# Nanobody replacements against an archaeal diphthine synthase

Target, archaeal diphthine synthase: MLTFIGLGLYDQKDISVKGLEAIREADVVYAEFYTSRLMGATLEDMQELYGKPVKVLMREDVEQHPKDTVLSDAVDKKVVFLTGGDAMVATTHVDLRLRAKKMGIETRLIHGASIQSAVCGLTGLQNYRFGKSATIAFPYKDIISETPYDTILMNKKNGLHTLLFLDIDREKGYMTVNRGIELLLKVEERRKEGAVAGALCVGIARAGSPSPCVRAGRIEELQAFDFGGPLHIMVMPADLHFLEEEALQDLAGLKLG

Starting nanobody: QVQLQESGGGLVQAGGSLRLSCAASGRTDSIGNMGWFRKAPGKEREFVAAIDLFAGTTYYADSVKGRFAFSRDNAKNTVYLQMNSLKPEDTAVYYCVAAVWLGKISFKESNFQYWGQGTQVTVSS

Backbone model:
């Protein structure tokens, strides 16, 4: 049996009671940390809570050779597979689940909180008013990807907000809201289509932690704002519904001038 | 799995310097922290230094602060510990360590899943 368990947003306490119960009943506990990271937990914190050792898998173990570990064990044992956030959101893990079912392995899915839903709760922006998301990447050989700018432009034309993930790189670290704004404004200088210049922007840091930061304002004003420590994420809203505007004022410090 | 290989240990006079190296090989993409512990005769293992590989932040035990400096070469998956102003009390086996990436920094030895074999540093008076 193979049970997929989402770990939620921030630390080991974000696991559901159902998830914790399944871990405690498991014969083998696997986790992967290449799709997401729990900024508030160490592996020791997780193992202490679970009362079980956790075996860490790499992308190749899960995507190329799952029969060597997860799938072989799951044929005759209770196996759990841990993923940050919600296990099937923004991952390739549906493929692993389908492969397990083709082998006659019973599968279960135990959900965790996703950053996609957490952004809605933190800002008051309505989930159905979000369009396609994009990732702002660190420049490659001084080339800035224009895909995030194009996505914002397209969503705004359709009255939709844009969720923007911020890159993580082993050399350059965690991209800040400030750096993401800088890159968007550089693309705006070249394109001059008005997607981001003077626009409303929302920055979010440390979602799910005891000390999250949520700040809304004009994009140029937020460029100088100190969001503090990682992880950061951004939203570029479209025209606001009146309740969304009120929420950004009360929850994110938006000041209407 | 991850393998850690230390080098650069040896004998040095008090006041001298050594540079330890630790090369990581294998499945290094899950490693978020690297560091050094040491074991002196008659003492427990103790934390010496660590680095958050993504943030670049370095951390030091009070006993070595200002004398030891951590650096890295990401292209070679190698970290370095520059040890200056060495004292006889720094005599120990130095172990390179690595922790699985979860984002939170911890200096307890139980948070480090991978350990090198150790390299001897001897500081003579």
């Amino acid at each position: 049996m193979l049970t997929f368990i989402g770990l939620g947003l921030y630390d080991q306490k974000d696991i559901s009671v159902k998830g914790l119960e399944a871990i405690r009943e498991a014969d083998v506990v696997y986790a992967e940390f290449y799709t997401s990271r729990l900024m508030g937990a160490t592996l020791e914190d997780m193992q202490e809570l679970y009362g079980k050792p956790v075996k860490v898998l790499m992308r190749e173990d899960v995507e190329q050779h799952p029969k060597d570990t997860v799938l072989s064990d799951a044929v005759d044992k209770k196996v759990v597979f841990l993923t940050g956030g919600d296990a099937m959101v923004a991952t390739t893990h549906v493929d692993l689940r389908l492969r397990a079912k083709k082998m006659g392995i019973e599968t279960r899915l135990i959900h965790g909180a996703s950053i996609q839903s957490a952004v809605c709760g933190l800002t008051g922006l309505q989930n159905y008013r979000f369009g396609k998301s994009a990732t702002i990447a660190f420049p490659y050989k001084d080339i800035i990807s224009e895909t995030p700018y194009d996505t914002i432009l397209m969503n705004k034309k359709n009255g939709l907000h844009t969720l923007l993930f911020l890159d993580i790189d082993r050399e350059k670290g965690y991209m800040t809201v400030n750096r993401g704004i800088e890159l968007l404004l550089k693309v705006e200088e070249r394109r001059k289509e008005g997607a981001v210049a003077g626009a409303l922007c929302v920055g979010i840091a440390r979602a799910g932690s005891p000390s999250p930061c949520v700040r809304a304002g004009r994009i140029e004003e937020l460029q100088a704002f100190d969001f503090g420590g990682p992880l950061h994420i951004m939203v570029m809203p479209a025209d606001l519904h009146f309740l969304e505007e009120e929420a950004l004022q009360d929850l994110a410090g938006l000041k209407l001038g | 799995q991850v393998q850690l290989q230390e080098s650069g240990g040896g004998l040095v006079q008090a006041g001298g310097s050594l540079r330890l190296s630790c090369a990581a090989s294998g499945r290094t993409d899950s490693i978020g922290n690297m560091g050094w512990f040491r074991k002196a005769p008659g003492k427990e293992r103790e934390f010496v230094a660590a680095i958050d590989l993504f943030a670049g932040t370095t951390y030091y035990a009070d006993s070595v602060k200002g004398r030891f400096a951590f650096s890295r070469d990401n292209a070679k998956n190698t970290v370095y510990l520059q040890m200056n102003s060495l004292k006889p009390e720094d005599t120990a086996v130095y172990y390179c360590v690595a922790a699985v990436w979860l984002g939170k920094i911890s200096f307890k030895e139980s948070n480090f899943q991978y350990w090198g074999q150790g390299t001897q540093v001897t500081v003579s008076s």

The site spans two stretches of the target. One runs from loop residues F33 and R37–T42 into helical L43–M46, with V56 and M58 nearby, and meets the binder's CDR3. The other, the I168–Y174 loop, meets CDR1 and CDR2. Numbering is sequential along each chain, without an antibody scheme. All structures and effects on binding come from computation rather than measurement.

## Step 1: R27→L + N111→F + Q113→F

This variant is predicted to bind much less strongly than the starting design. Binder R27, in CDR1, has no steady contact beforehand. In CDR3, N111 grazes target T42, L43 and E44, and Q113 grazes L43. With all three made hydrophobic, no reliable complex emerges. Such light contacts do not explain the loss, and no single replacement can be blamed.

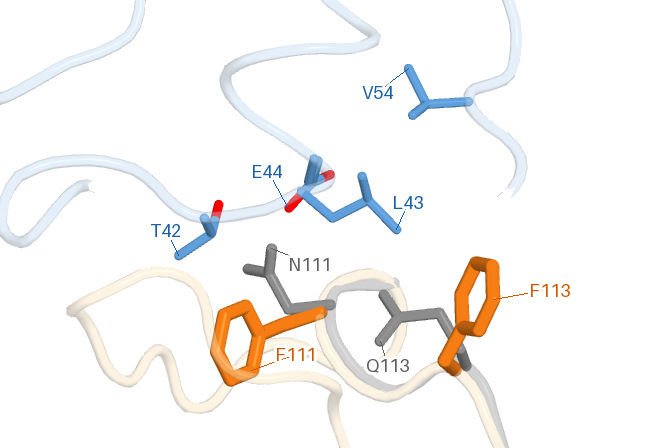
Q113→F and N111→F overlaid on the earlier pose near target T42, L43 and E44, with old side chains gray, new ones orange and target residues blue. Only one of the repeated predictions is pictured each time, with dashes for its possible hydrogen bonds; the text counts only contacts that most of the models share.

## Step 2: L102→P

Variant L102→P behaves in the prediction as a binder equivalent to the running best. At this CDR3 position, proline lies against target F33, T42 and L43 just as leucine does, suggesting that either nonpolar shape suits the patch. Binder D29 and A55 pick up contacts with target M58 and Y174, without net benefit. The starting design stays.

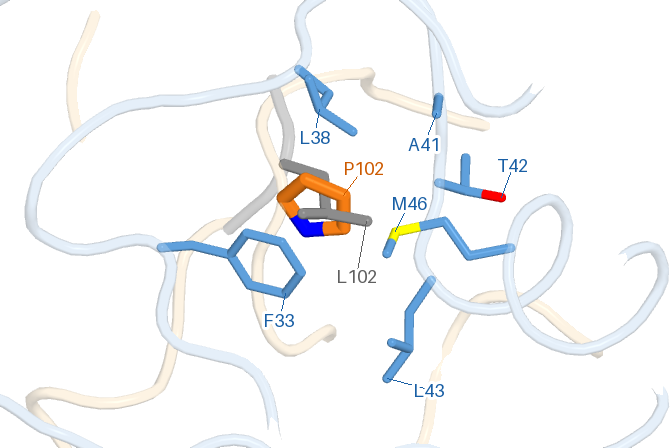
L102→P beside target F33, T42, L43 and M46.

## Step 3: V100→T + K104→G + K108→A

The computed verdict is greatly reduced binding. Before these CDR3 changes, V100 rests on target V56 and K108 on E44, while K104 lies along G40–T42 and forms a salt bridge with D45. The variant has no dependable placement. Removing two lysines beside an acidic helix is a plausible cause, although the threonine may contribute.

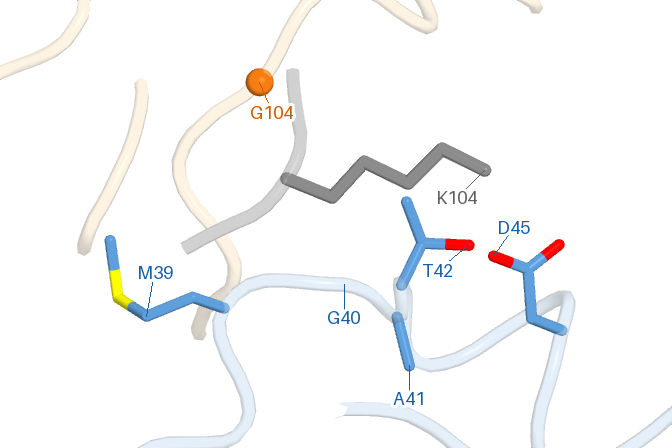
K104→G overlaid on the earlier pose near target G40, A41, T42 and D45.

## Step 4: F54→W + W101→F + N111→D

With these replacements, the binder is predicted to hold the target more firmly. In CDR2, F54 covers target I168, D169, R170 and Y174, whereas W54 meets R37, I168 and R170. In CDR3, the smaller F101 keeps target R37 but loses its packing against Y174. D111 turns a glancing contact into a hydrogen bond with target T42, whose hydroxyl suits a carboxylate partner.

Elsewhere, binder L102 gains a backbone hydrogen bond with target L38, and binder T28 loses its bond to R170. The new bonds may anchor CDR3, but the credit is shared. All three replacements enter the running best.

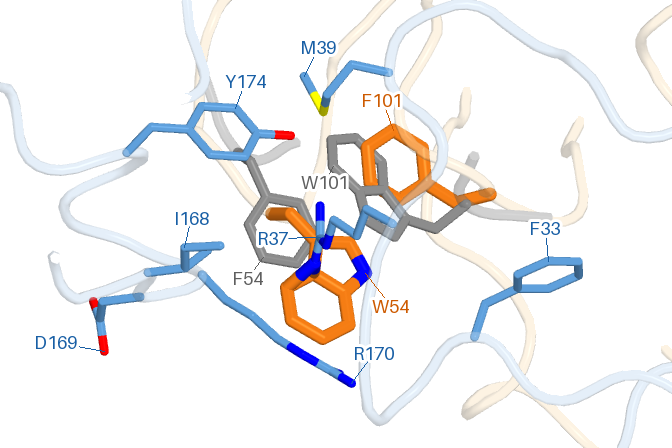
F54→W and W101→F among target F33, R37, I168, R170 and Y174.

## Step 5: D29→E + L53→F + L102→E

This combination is expected to make the nanobody bind the target far worse. Binder D29 had rested on target M58, and L53, in CDR2, had brushed R170. L102 had nestled among target F33, A41, T42, L43 and M46. No convincing complex remains. Burying a carboxylate in that largely nonpolar pocket is the likeliest cost, though it is not tested alone.

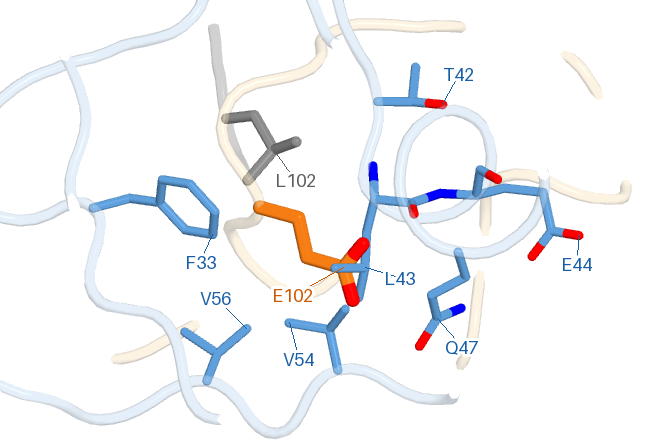
L102→E overlaid on the earlier pose near target F33, T42, L43 and E44.

## Step 6: S30→G + N33→Q + L102→P

This variant is predicted to bind more strongly. In CDR1, G30 retains only a trace of serine's contact with target M58, and neither asparagine nor glutamine at binder position 33 touches the target steadily. P102 preserves leucine's pocket contacts and backbone bond to target L38. Binder K104 trades its salt bridge with target D45 for a backbone hydrogen bond with A41.

Proline may stiffen CDR3 in a useful shape, but it made no difference alone in step 2, so the source of the gain is unresolved. All three replacements are carried forward.

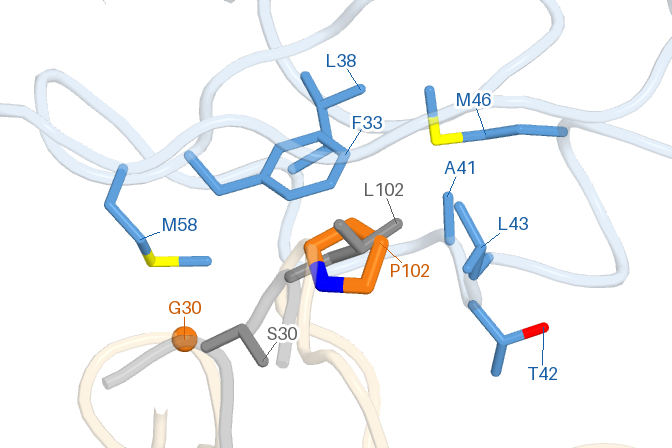
L102→P and S30→G with target F33, L38, L43, M46 and M58.

## Step 7: Q33→D + W54→F + K104→G

The variant behaves as a severely compromised binder in the prediction, with no trustworthy pose. Binder Q33 had no steady partner. W54 had covered target R37, I168–R170 and Y174, with a backbone bond to G173, and K104 had followed G40–T42. K104→G also appears in step 3, so suspicion falls on it: glycine removes side-chain packing and may loosen the loop. The running best stands.

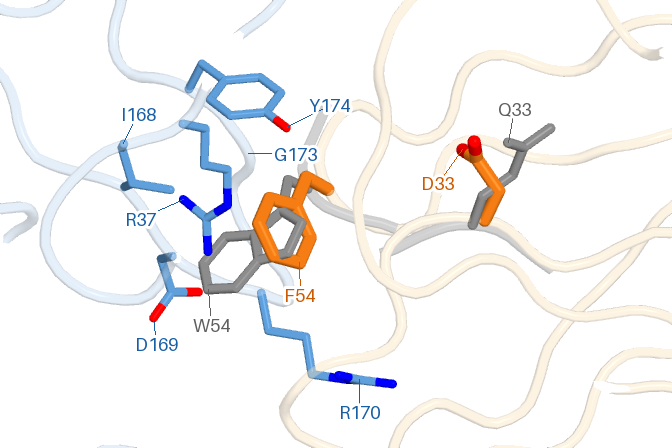
W54→F and Q33→D with target R37, I168, R170 and Y174.

## Step 8: I31→G + L53→V + G103→I

The modelled verdict is sharply reduced binding. In the running best, binder I31 forms a backbone hydrogen bond to target R170, L53 leans on that same arginine, and G103, in CDR3, bonds backbone to backbone with target L38. The variant cannot be placed reliably. Trimming two side chains may weaken support around R170, while isoleucine may crowd the close backbone approach.

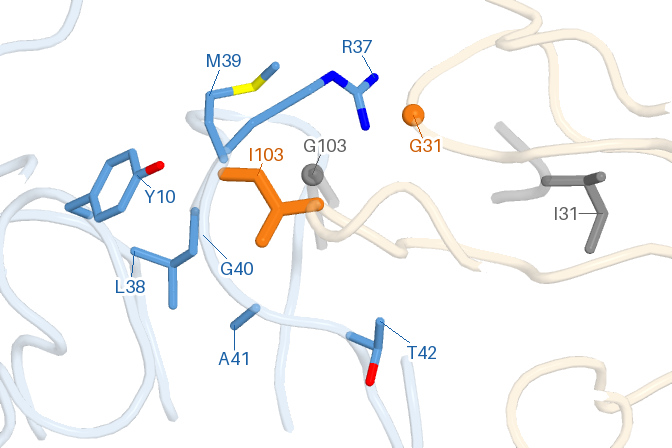
G103→I and I31→G overlaid on the earlier pose, with target R37–T42.

## Step 9: G103→Y

With G103→Y, the binder is predicted to hold the target far less firmly. Where glycine had paired with the backbone of target L38, tyrosine yields no settled complex. This replacement is enough by itself, suggesting that the position lacks room for bulk or needs a backbone shape that glycine adopts easily. Either reading also fits step 8.

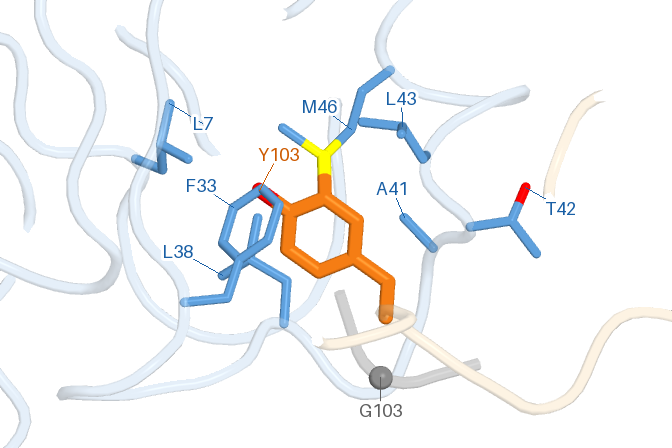
G103→Y near target F33, L38, A41 and T42.

## Step 10: D29→S + G103→Y + K104→N

These replacements are expected to make the nanobody bind much worse. Serine removes binder D29, which touches target M58 and sits near the like-charged E60. Asparagine shortens the side chain lying along target G40–T42. Again no credible pose appears. G103→Y could account for that alone, and any relief of charge repulsion does not rescue it.

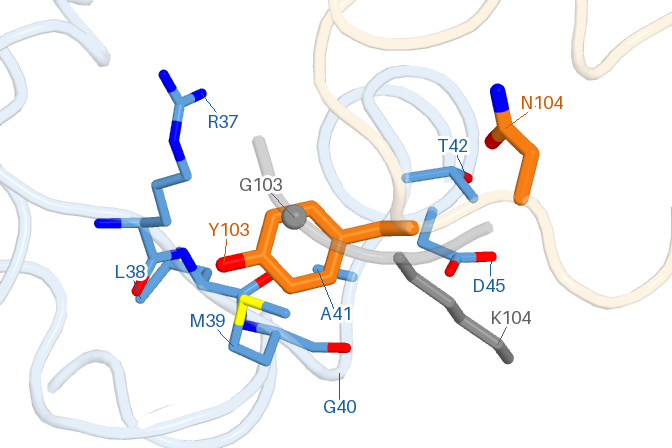
G103→Y and K104→N overlaid on the earlier pose beside target L38–T42 and D45.

## Step 11: W54→F + V100→N + F101→L

This variant is expected to bind about as strongly as the running best. F54 keeps tryptophan's packing partners but lacks the backbone bond to target G173. N100 retains target L43 and gives up V56. L101 settles against target F33 and R37, which F101 only skims. These positions appear adaptable, though small gains and losses could cancel. The replacements are not kept.

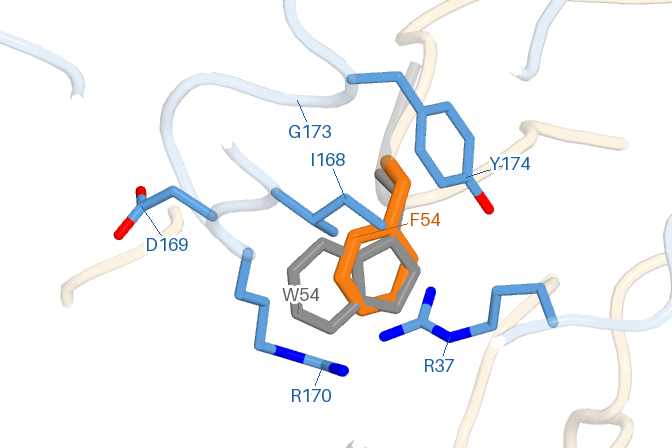
W54→F beside target R37, I168–R170, G173 and Y174.

## Step 12: W54→F

Variant W54→F behaves in the prediction as a binder equivalent to the running best. Phenylalanine still meets target R37, I168, R170 and Y174, while the D169 contact and G173 bond disappear. Either aromatic ring seems sufficient, which points to the other replacements as the trouble in step 7. W54 stays.

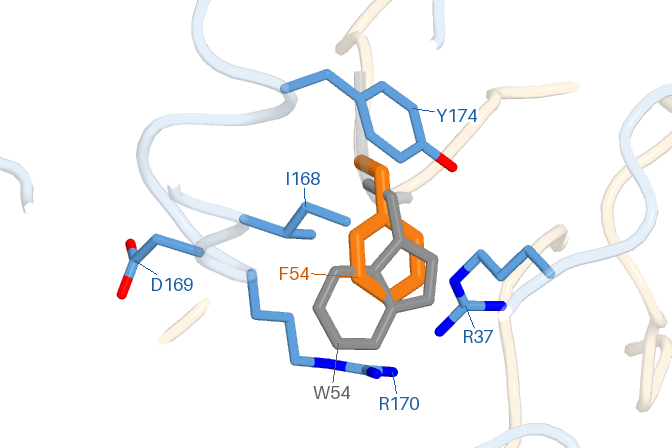
W54→F against target R37, I168, R170 and Y174.

## Step 13: R27→D + L53→K + K104→Y

The predicted verdict is a large drop in binding, with no well-defined complex. In the running best, binder R27 forms a salt bridge with target D61, and L53 rests on target R170. The replacements would put like charges together at both places. Tyrosine also adds a rigid ring where K104 follows target G40–T42. Any of these could be responsible.

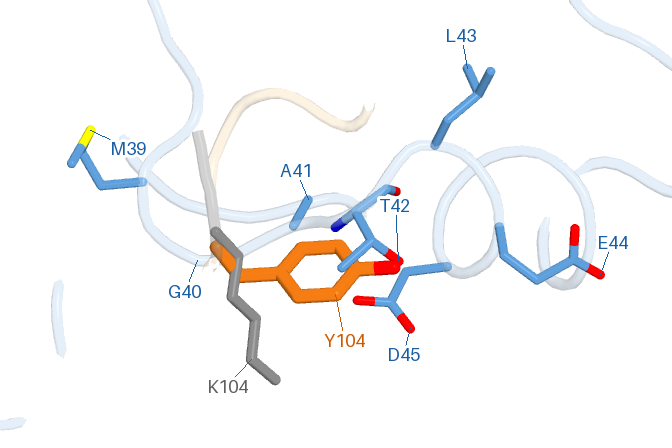
K104→Y overlaid on the earlier pose near target G40–T42 and D45.

## Step 14: P102→R

With P102→R, the modelled binder holds the target much less firmly. Proline had filled the pocket of target F33, A41, T42, L43 and M46, whereas arginine gives no reliable placement. Leucine and proline are both accommodated, while variants with either charge lose the pose, so the pocket appears to need a nonpolar occupant.

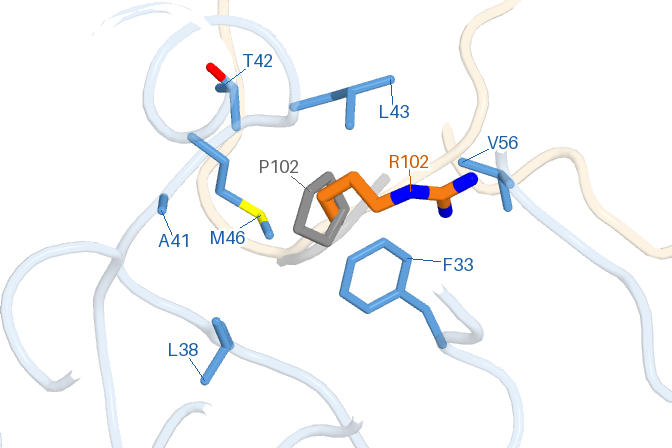
P102→R beside target F33, L38, L43 and M46.

## Step 15: G32→A

G32→A is predicted to make the nanobody bind the target better. Neither residue at this CDR1 position makes steady target contact. Binder F101 gains packing against target F33, while the I31 bond to target R170, the W54 bond to G173 and the V100 contact with V56 are lost. The contacts do not readily explain the gain; alanine may restrain CDR1 and act indirectly. It is kept.

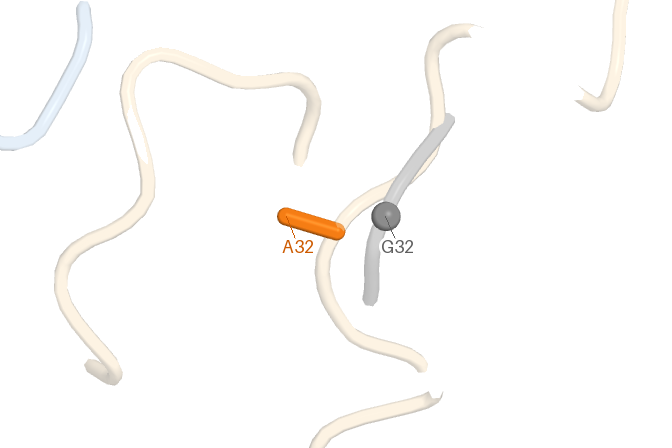
G32→A, with no target residue close enough to be drawn.

## The overall best design

The step 15 variant is the overall best, carrying S30→G + G32→A + N33→Q + F54→W + W101→F + L102→P + N111→D. Its interface is modelled with confidence, and its predicted binding is far better than the starting design's.

Final nanobody: QVQLQESGGGLVQAGGSLRLSCAASGRTDGIAQMGWFRKAPGKEREFVAAIDLWAGTTYYADSVKGRFAFSRDNAKNTVYLQMNSLKPEDTAVYYCVAAVFPGKISFKESDFQYWGQGTQVTVSS

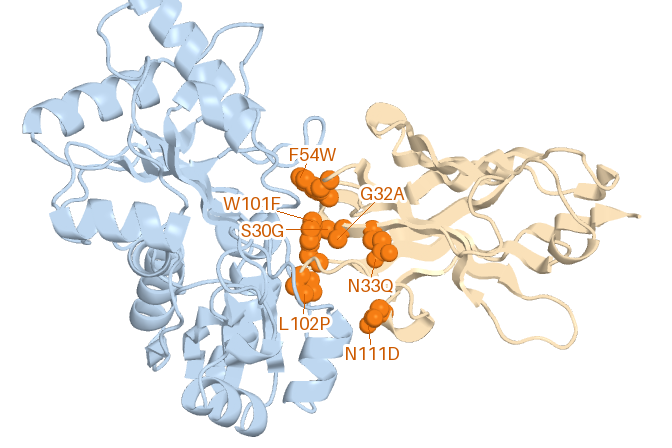
The final complex, with the target pale blue, the binder pale orange and side chains that differ from the start as orange spheres.

## What this target wants

The predictions favor a CDR3 fitted closely to target L38–M46. Binder position 102 takes proline or leucine in the pocket formed with target F33, and glycine at 103 allows close backbone pairing. K104 lies along target G40–T42; every variant replacing it fares badly, though always alongside other changes. D111 offers a hydrogen bond to target T42, without isolated evidence of its benefit. Binder positions 100 and 101 seem more permissive.

Across the site, the predictions favor tryptophan or phenylalanine at binder 54 against the target's I168–Y174 loop. In CDR1, alanine is preferred to glycine at 32, and the final model pairs binder R27 with target D61 and binder D29 with target R170. The clearest things to avoid are charge at binder 102 and bulk at 103.